Recognizing a mixed polar and aromatic surface on a Bacteroidales dehydratase

A surface that mixes aromatic rings, carboxylates and exposed backbone poses a chemical problem: a binder must cover the nonpolar parts while replacing the hydrogen bonds that the polar parts make with water. Here that surface belongs to a 3-hydroxymyristoyl/3-hydroxydecanoyl-(acyl carrier protein) dehydratase from Bacteroidales, and the binder is an antibody Fv. All structures and binding outcomes that follow are computed, not measured.

The target, possibly one domain of the enzyme: MNPYISHFQYPVYSGDSVLELIPQREPMVMVDKFFGIDDRDSFSGLTVTEGNLFCCNGILTEEGVIEHFAQSAAARIGFLFVQNNETVPVGFIGAVSKFSIHAYPRVGNELLTVVSIIQEVENITLAGVKSWVEDELIAEGELKIYLNK

The starting design: VH: DVQLQESGPSLVKPSQTLSLTCSVTGDFDPSGYWSWIRKFPGNRLEYMGYVRYSGKAYYNPSLKSRISITRDTSKNQYYLDLNSVTTEDTATYYCANSNYDYWGQGTLVTVSA VL: DIVLTQSPATLSVTPGNSVSLSCRASQSISTYLHWYQQKSHESPRLLIKATSIRVSGIPSRFSGSGSGTDFTLSINSVETEDFGMYFCQQLYDEPYTFGGGTKLEIK

Computed backbone of the complex, before any changes:
């Protein structure tokens, strides 16, 4: 069961417009939809395609899911700065911890991903991340995000 | 750049099925959601529905008994079928990406005996 | 369905003057509102997404504001190419309805 499914109905940014939120460029783009923020949660997506750099034999690898998590967090931050007409800062994803993959996404699947802020101290943010394909939780973990402002 | 182009008949008889194709070219984004919107005479816009890359479609409840939106990802094409049309379905039909920043040129479909 | 009411229906303005167009929702839609311009014989053109985010390539004279139920599109120093129809669309809940439009015309 995806308890957030109602937040994934329409993206504010999709395709090329997501590049306004993140510094990555093709072939390294691993987020292709951003749906918005509600309270401390942000919502992003990725459709797995046959040409994706992180696909092997029709399956998105663990490394691809981790990169999608990192870029989902980056997109959240980019959206907040763009909303305030501010320049998107350069940031780093320092660590992915407590990572668990429960199922590997396949070509044609759409990852629907929630980034939830756990704690913010100065320029460091701790966030939880969960990703679904339809109603199946396929992966989860935690991120530390470092911003240079 | 992404380019969208609607194609199909410009004249359809009442009670028939209106069938349109949206062809997507350029810097195609297969990850998007692809919507159909129509504009009636008198400048009223109506959201019709959309389809995800997975093939799952969502429809305006006012049309749900008559509408089908499908896709063929190998051809990068998206399809609208509207059954049992009447003269009230005369409109300009547009396809657009889910972000609504790219629209087709639109195609006028007249429903007339 | 969420109803979007745009006012005025027609707005006549002399080029160089500034205008504001209103879109009101029948319930709160947070900030999930897009603004479009549509000129004769053209497709809608997205101007503002999510209430206030100007789309790349849209002139800075266009700006959006509001939240909840009351939204405004502002055009500073209207230019002759700005005349046409303006629509709002909510993306808060299905069906993603449009407003009835405001016609911006030369005075």
């Amino acid at each position: 069961m995806n308890p957030y499914i109602s937040h994934f109905q329409y993206p504010v940014y999709s395709g090329d417009s997501v590049l306004e939120l993140i510094p990555q460029r093709e072939p390294m783009v691993m987020v292709d939809k951003f749906f918005g923020i509600d309270d401390r949660d942000s919502f992003s997506g990725l459709t797995v395609t046959e040409g994706n750099l992180f696909c092997c034999n029709g399956i998105l690898t663990e490394e691809g899911v981790i990169e999608h998590f990192a870029q989902s967090a980056a997109a959240r931050i980019g959206f907040l700065f763009v909303q305030n007409n501010e320049t998107v800062p350069v940031g780093f994803i320092g660590a992915v911890s407590k990572f668990s993959i429960h199922a590997y996404p396949r070509v044609g699947n759409e990852l629907l991903t929630v980034v939830s802020i756990i704690q913010e101290v100065e320029n460091i943010t701790l966030a939880g991340v969960k990703s679904w394909v339809e109603d199946e939780l396929i992966a989860e973990g935690e991120l530390k995000i470092y911003l240079n402002k | 750049d992404v380019q969208l182009q609607e194609s199909g008949p410009s004249l359809v008889k009442p009670s028939q099925t209106l069938s349109l194709t949206c062809s997507v070219t350029g810097d195609f984004d297969p990850s998007g959601y692809w919507s159909w919107i129509r504009k009636f005479p008198g400048n009223r816009l109506e959201y019709m529905g959309y389809v995800r890359y997975s093939g799952k479609a969502y429809y305006n409840p006012s049309l749900k008994s008559r509408i089908s939106i499908t896709r063929d990802t190998s051809k990068n094409q998206y399809y609208l079928d509207l059954n049992s049309v009447t003269t009230e379905d005369t409109a300009t039909y547009y396809c657009a990406n889910s972000n609504y920043d790219y629209w087709g040129q639109g195609t006028l479909v007249t429903v007339s005996a | 369905d969420i109803v979007l009411t745009q006012s005025p229906a027609t707005l006549s303005v002399t080029p160089g003057n500034s205008v504001s167009l209103s879109c009101r929702a029948s319930q709160s839609i947070s900030t999930y509102l897009h603004w479009y311009q549509q000129k004769s014989h053209e497709s809608p053109r997205l101007l503002i997404k999510a209430t206030s985010i100007r789309v790349s390539g849209i002139p800075s004279r266009f700006s959006g504001s509001g939240s909840g139920t009351d939204f405004t599109l502002s055009i500073n120093s209207v230019e002759t190419e700005d005349f046409g129809m303006y629509f709002c669309q909510q993306l808060y809940d299905e069906p993603y309805t449009f407003g009835g439009g405001t016609k911006l015309e030369i005075k």

Binder residues are marked HC (heavy chain) or LC (light chain) and numbered sequentially along each chain; unmarked residues belong to the target. At the start, the Fv lies along the stretch from F8 to S17, while CDR-H1 and CDR-H2 also reach D32, K33, F35, T47, G108 and E110. Each mutant is made from, and compared with, the best design so far, called the reference.

The first mutant combines HC Y33→I and LC S56→N, and its predicted binding is far weaker. HC Y33, in CDR-H1, rests against P11, K33 and F35 and hydrogen-bonds to E110, whereas LC S56, in CDR-L2, has no steady contact. The mutant has no reliable docking position. Losing both ring and hydroxyl is a plausible cause, but the two mutations cannot be separated.

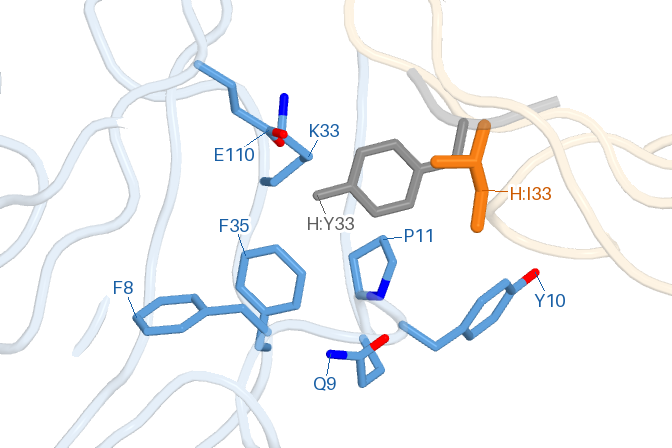
HC Y33→I near P11, K33, F35 and E110, with the old side chain gray, the new one orange and target residues blue. Only one of the repeated predictions is pictured each time, with dashes for its possible hydrogen bonds; the text goes by what most predictions agree on, which may be fewer bonds.

With HC S98→G and HC N99→S, both in CDR-H3, the design ranks better. Before, HC S98 touches P11 and hydrogen-bonds to S14, while HC N99 lies against S14 and bonds to S17. Afterward, the glycine backbone bonds to Y10, and the new serine nestles against V12 and Y13, bonding to the V12 backbone and, through its own backbone, to S14. Smaller residues seem to let the loop approach the target strand more closely. The pair becomes part of the reference.

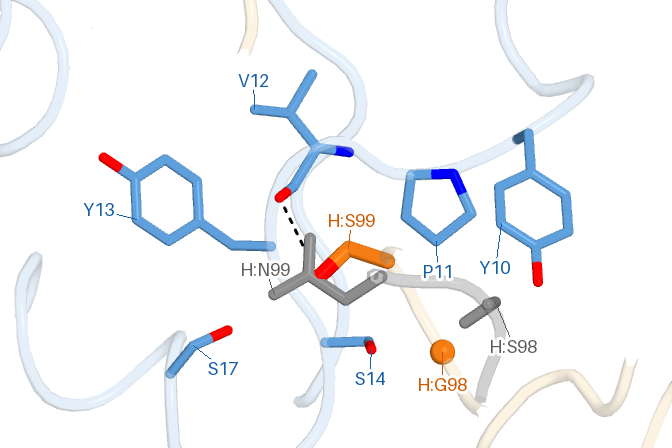
HC S98→G and HC N99→S beside target residues Y10 through S14 and S17.

HC D29→N, in CDR-H1, brings a large predicted loss. The aspartate only grazes G15 in the reference, and in the starting design it lies near the like charge of D32. A neutral amide might seem a relief, yet the complex can no longer be modelled with confidence. The contacts do not explain why.

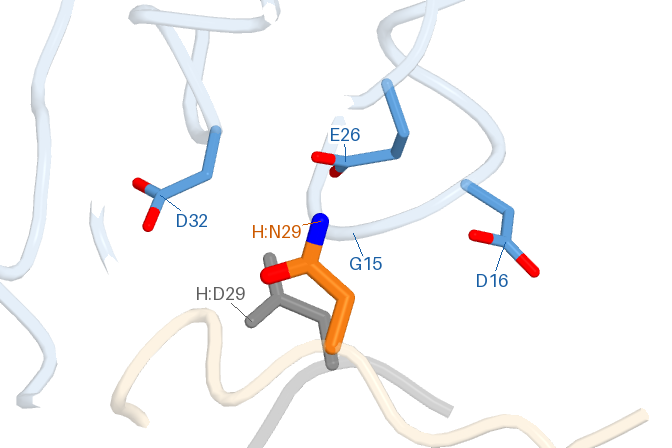
HC D29→N with target residues G15, D16, E26 and D32.

HC D29→Q is also expected to hurt badly. The longer amide replaces the same light touch on G15, and again no dependable pose emerges. Since both amides fare poorly, the carboxylate may matter in some indirect way, perhaps by shaping CDR-H1.

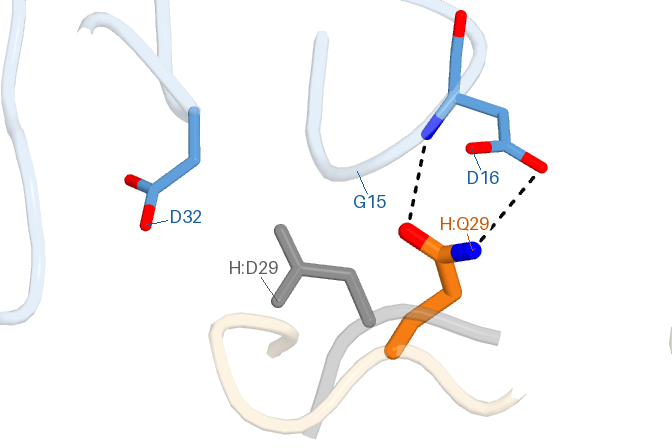
HC D29→Q near target residues G15, D16 and D32.

The reversion HC S99→N ranks worse. Asparagine makes a hydrogen bond to S14 but gives up the serine's bond to the V12 backbone and its fit against V12 and Y13. This isolates one half of the earlier pair: next to HC G98, serine is preferred, probably because its short hydroxyl fits close to the strand.

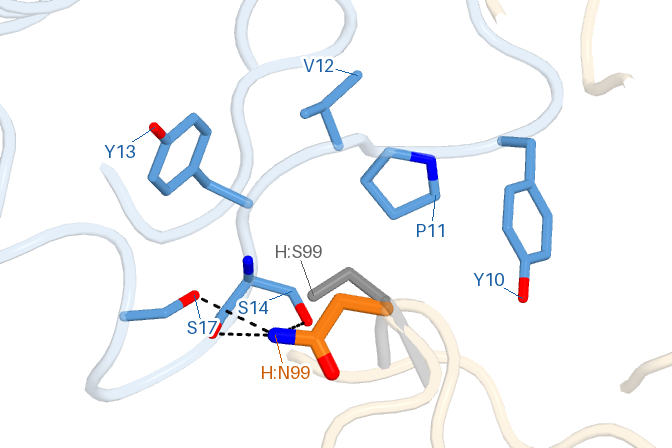
HC S99→N beside target residues V12, Y13, S14 and S17.

For HC G98→R, predicted binding is much weaker. Glycine bonds to Y10 through its backbone, whereas the arginine mutant finds no convincing placement. A long, charged side chain probably has no room where the loop comes this near the target.

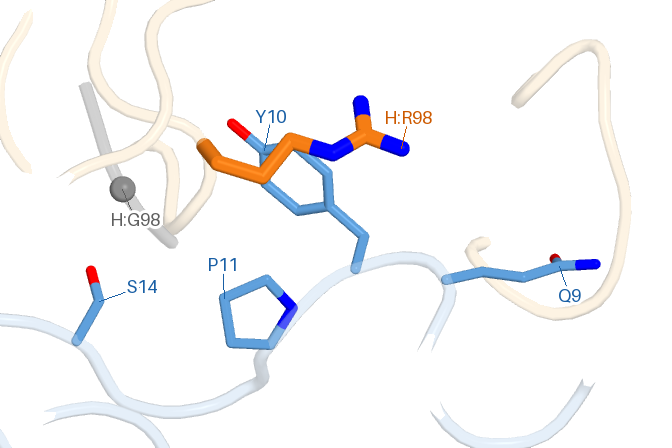
HC G98→R, laid onto the earlier design's pose, with target residues Q9, Y10, P11 and S14.

HC S54→Y, in CDR-H2, is expected to reduce affinity sharply. The serine just brushes G108, and with tyrosine the binding mode becomes uncertain. The ring may crowd this edge of the site, so a light contact need not mean spare room.

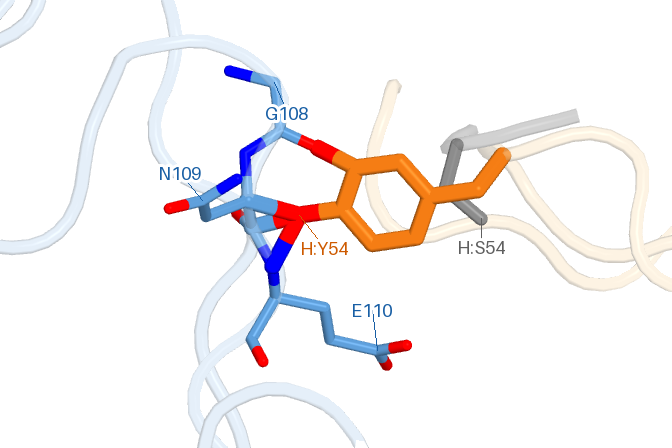
HC S54→Y near target residues G108, N109 and E110.

LC Y96→F, in CDR-L3, gives a predicted gain. Tyrosine hydrogen-bonds to Q9 and lies against Y10; phenylalanine forfeits the bond but packs against both. A hydroxyl at an interface must repay the cost of leaving water, and this one may not. The phenylalanine is carried forward.

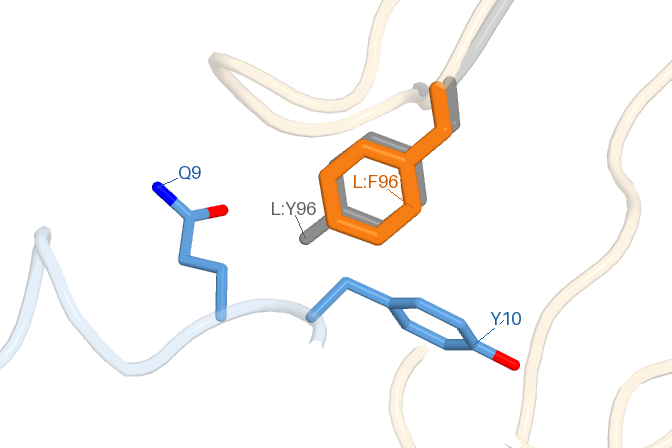
LC Y96→F against target residues Q9 and Y10.

The framework mutation LC K49→T ranks far worse. Lysine lies against V12 and Y13, and the threonine mutant yields no trustworthy complex. The long hydrocarbon stem of lysine probably supplies a reach that a short, branched residue lacks.

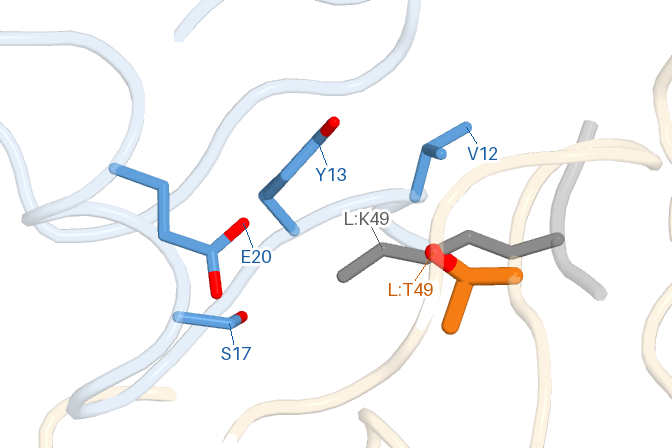
LC K49→T with target residues V12, Y13, S17 and E20.

LC Y32→E, in CDR-L1, leaves predicted binding about the same. The tyrosine skims F35, G36 and I37, while glutamate makes no lasting contact; elsewhere, LC K49 gains a hydrogen bond to the V12 backbone. The ring appears to contribute little at this stage, and the reference is unchanged.

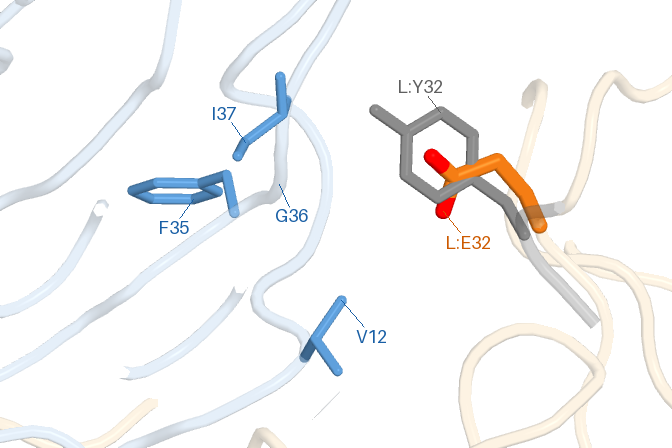
LC Y32→E near target residues V12, F35, G36 and I37.

Together, HC P30→I and LC F96→W produce a large predicted loss. The CDR-H1 proline rests on T49 and the phenylalanine on Q9 and Y10, and the double mutant cannot be placed reliably. Isoleucine could loosen a loop that proline stiffens, or tryptophan could overfill its space; neither can be singled out.

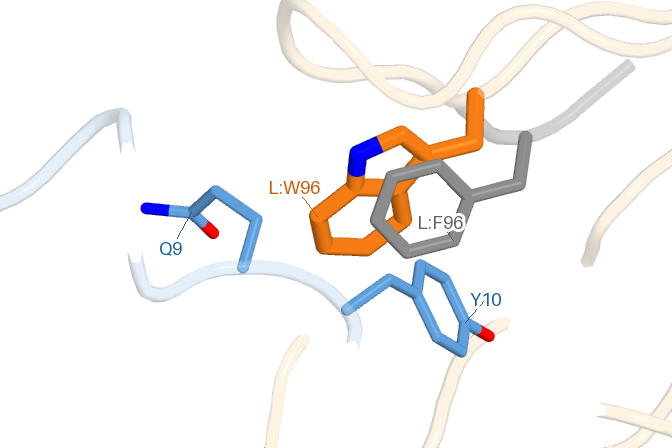
LC F96→W beside target residues Q9 and Y10.

LC S56→D is expected to hurt considerably. Both serine and aspartate make only marginal contact with E20, so the contacts offer little explanation. Repulsion between the two carboxylates is one possibility. The result also cautions against blaming the first mutant's loss wholly on HC Y33→I, since that mutant changes this serine too.

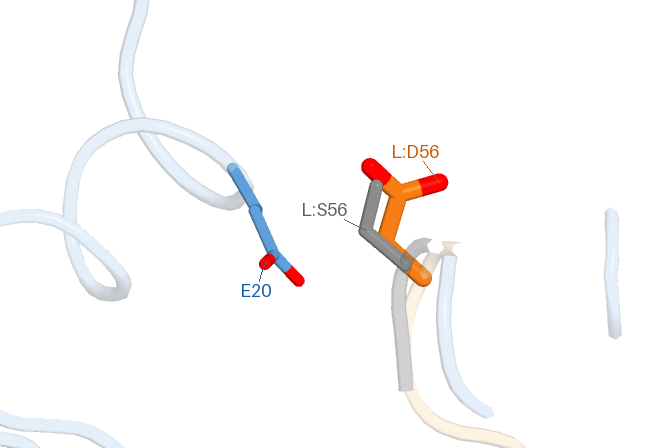
LC S56→D near target residue E20.

With HC S99→T, predicted binding is far weaker. In the current reference, the serine touches Y13 and bonds to S14 through both side chain and backbone. Threonine keeps the hydroxyl, yet the pose is no longer secure. Taken with the asparagine result, this suggests a space too tight for even an added methyl group.

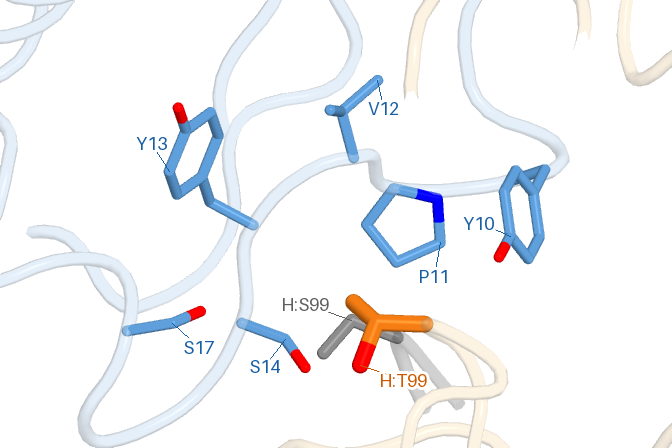
HC S99→T beside target residues Y10 through S14 and S17.

HC G32→D, in CDR-H1, is expected to enhance affinity greatly. Glycine has no steady contact, but aspartate settles against S14 and hydrogen-bonds to it. HC S99 now also packs against S14, LC K49 bonds to the V12 backbone, and LC S52 bonds to the Q83 backbone. A carboxylate is a good acceptor for a serine, and this new anchor may seat both chains more snugly. The mutant becomes the reference.

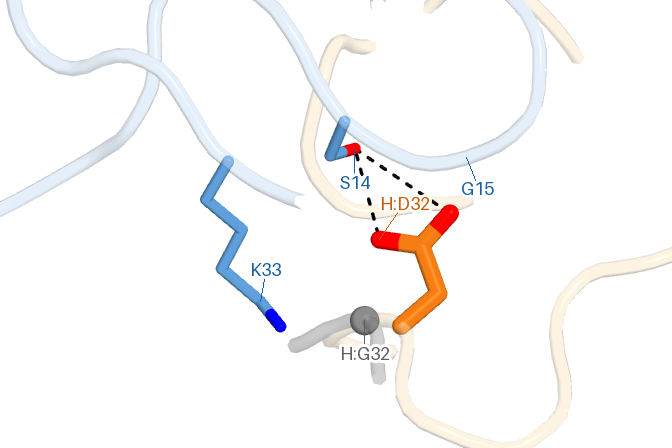
HC G32→D with target residues S14, G15 and K33.

LC Y92→A, in CDR-L3, ranks about level with the reference. Either side chain makes only glancing contact with Q9, so the ring seems dispensable. With no gain, the tyrosine stays.

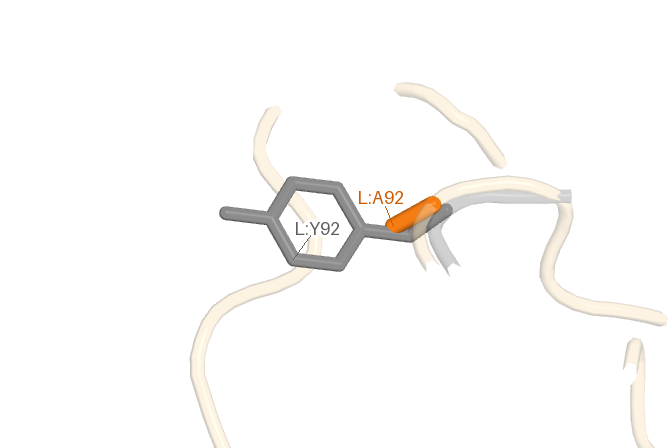
LC Y92→A, with no target residue close enough to be drawn.

The combination of LC K49→V and LC F96→H ranks worse. Valine still touches Y13 but loses the lysine's packing and backbone hydrogen bond at V12. Histidine keeps Y10 but lets go of Q9. The bonds from LC S52 to N85 and from LC D93 to Q9 also disappear. A shorter chain and a more polar ring could each contribute, and their shares are unknown.

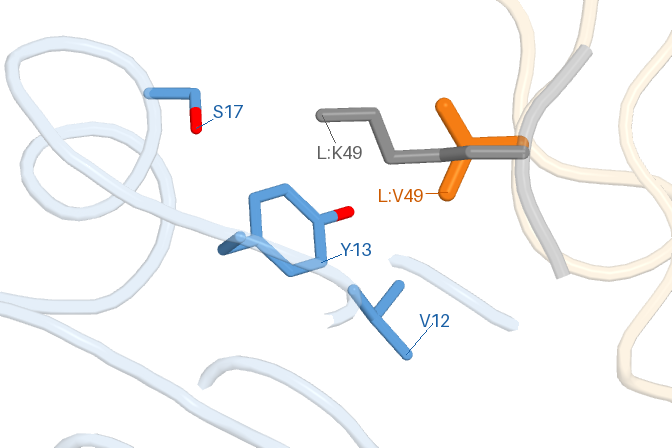
LC K49→V near target residues V12, Y13 and S17.

The best design overall carries HC G32→D, HC S98→G, HC N99→S and LC Y96→F. Its predicted binding is far stronger than that of the starting design, and its interface is modelled with confidence.

The final design: VH: DVQLQESGPSLVKPSQTLSLTCSVTGDFDPSDYWSWIRKFPGNRLEYMGYVRYSGKAYYNPSLKSRISITRDTSKNQYYLDLNSVTTEDTATYYCANGSYDYWGQGTLVTVSA VL: DIVLTQSPATLSVTPGNSVSLSCRASQSISTYLHWYQQKSHESPRLLIKATSIRVSGIPSRFSGSGSGTDFTLSINSVETEDFGMYFCQQLYDEPFTFGGGTKLEIK

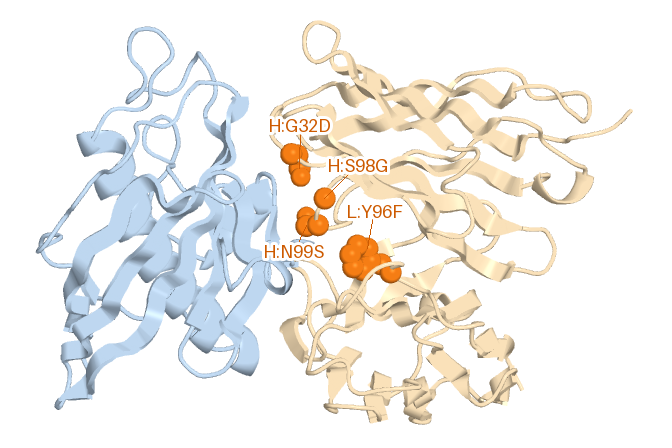
The whole final complex, with the target pale blue, the binder pale orange and the side chains that differ from the start as orange spheres.

The predictions favor a binder that closely follows the target from Q9 to S14. Around S14, they favor an aspartate at HC 32 and a small serine at HC 99, next to a glycine at HC 98 whose backbone bonds to Y10. Against Q9 and Y10 they favor the nonpolar ring of LC F96, and across V12 and Y13 the long side chain of LC K49. HC Y33 and HC R52 engage E110 by a hydrogen bond and a salt bridge, and CDR-L2 meets F79, V82, Q83 and N85, although no single mutation tests these contacts.

The changes to avoid, by the same predictions, are arginine at HC 98, anything bulkier than serine at HC 99, tyrosine at HC 54, an amide at HC 29, a short branched residue at LC 49 and aspartate at LC 56. The tyrosines at LC 32 and LC 92 appear replaceable, but other lightly touching positions are sensitive, so a sparse contact is no guarantee that a residue is free to change.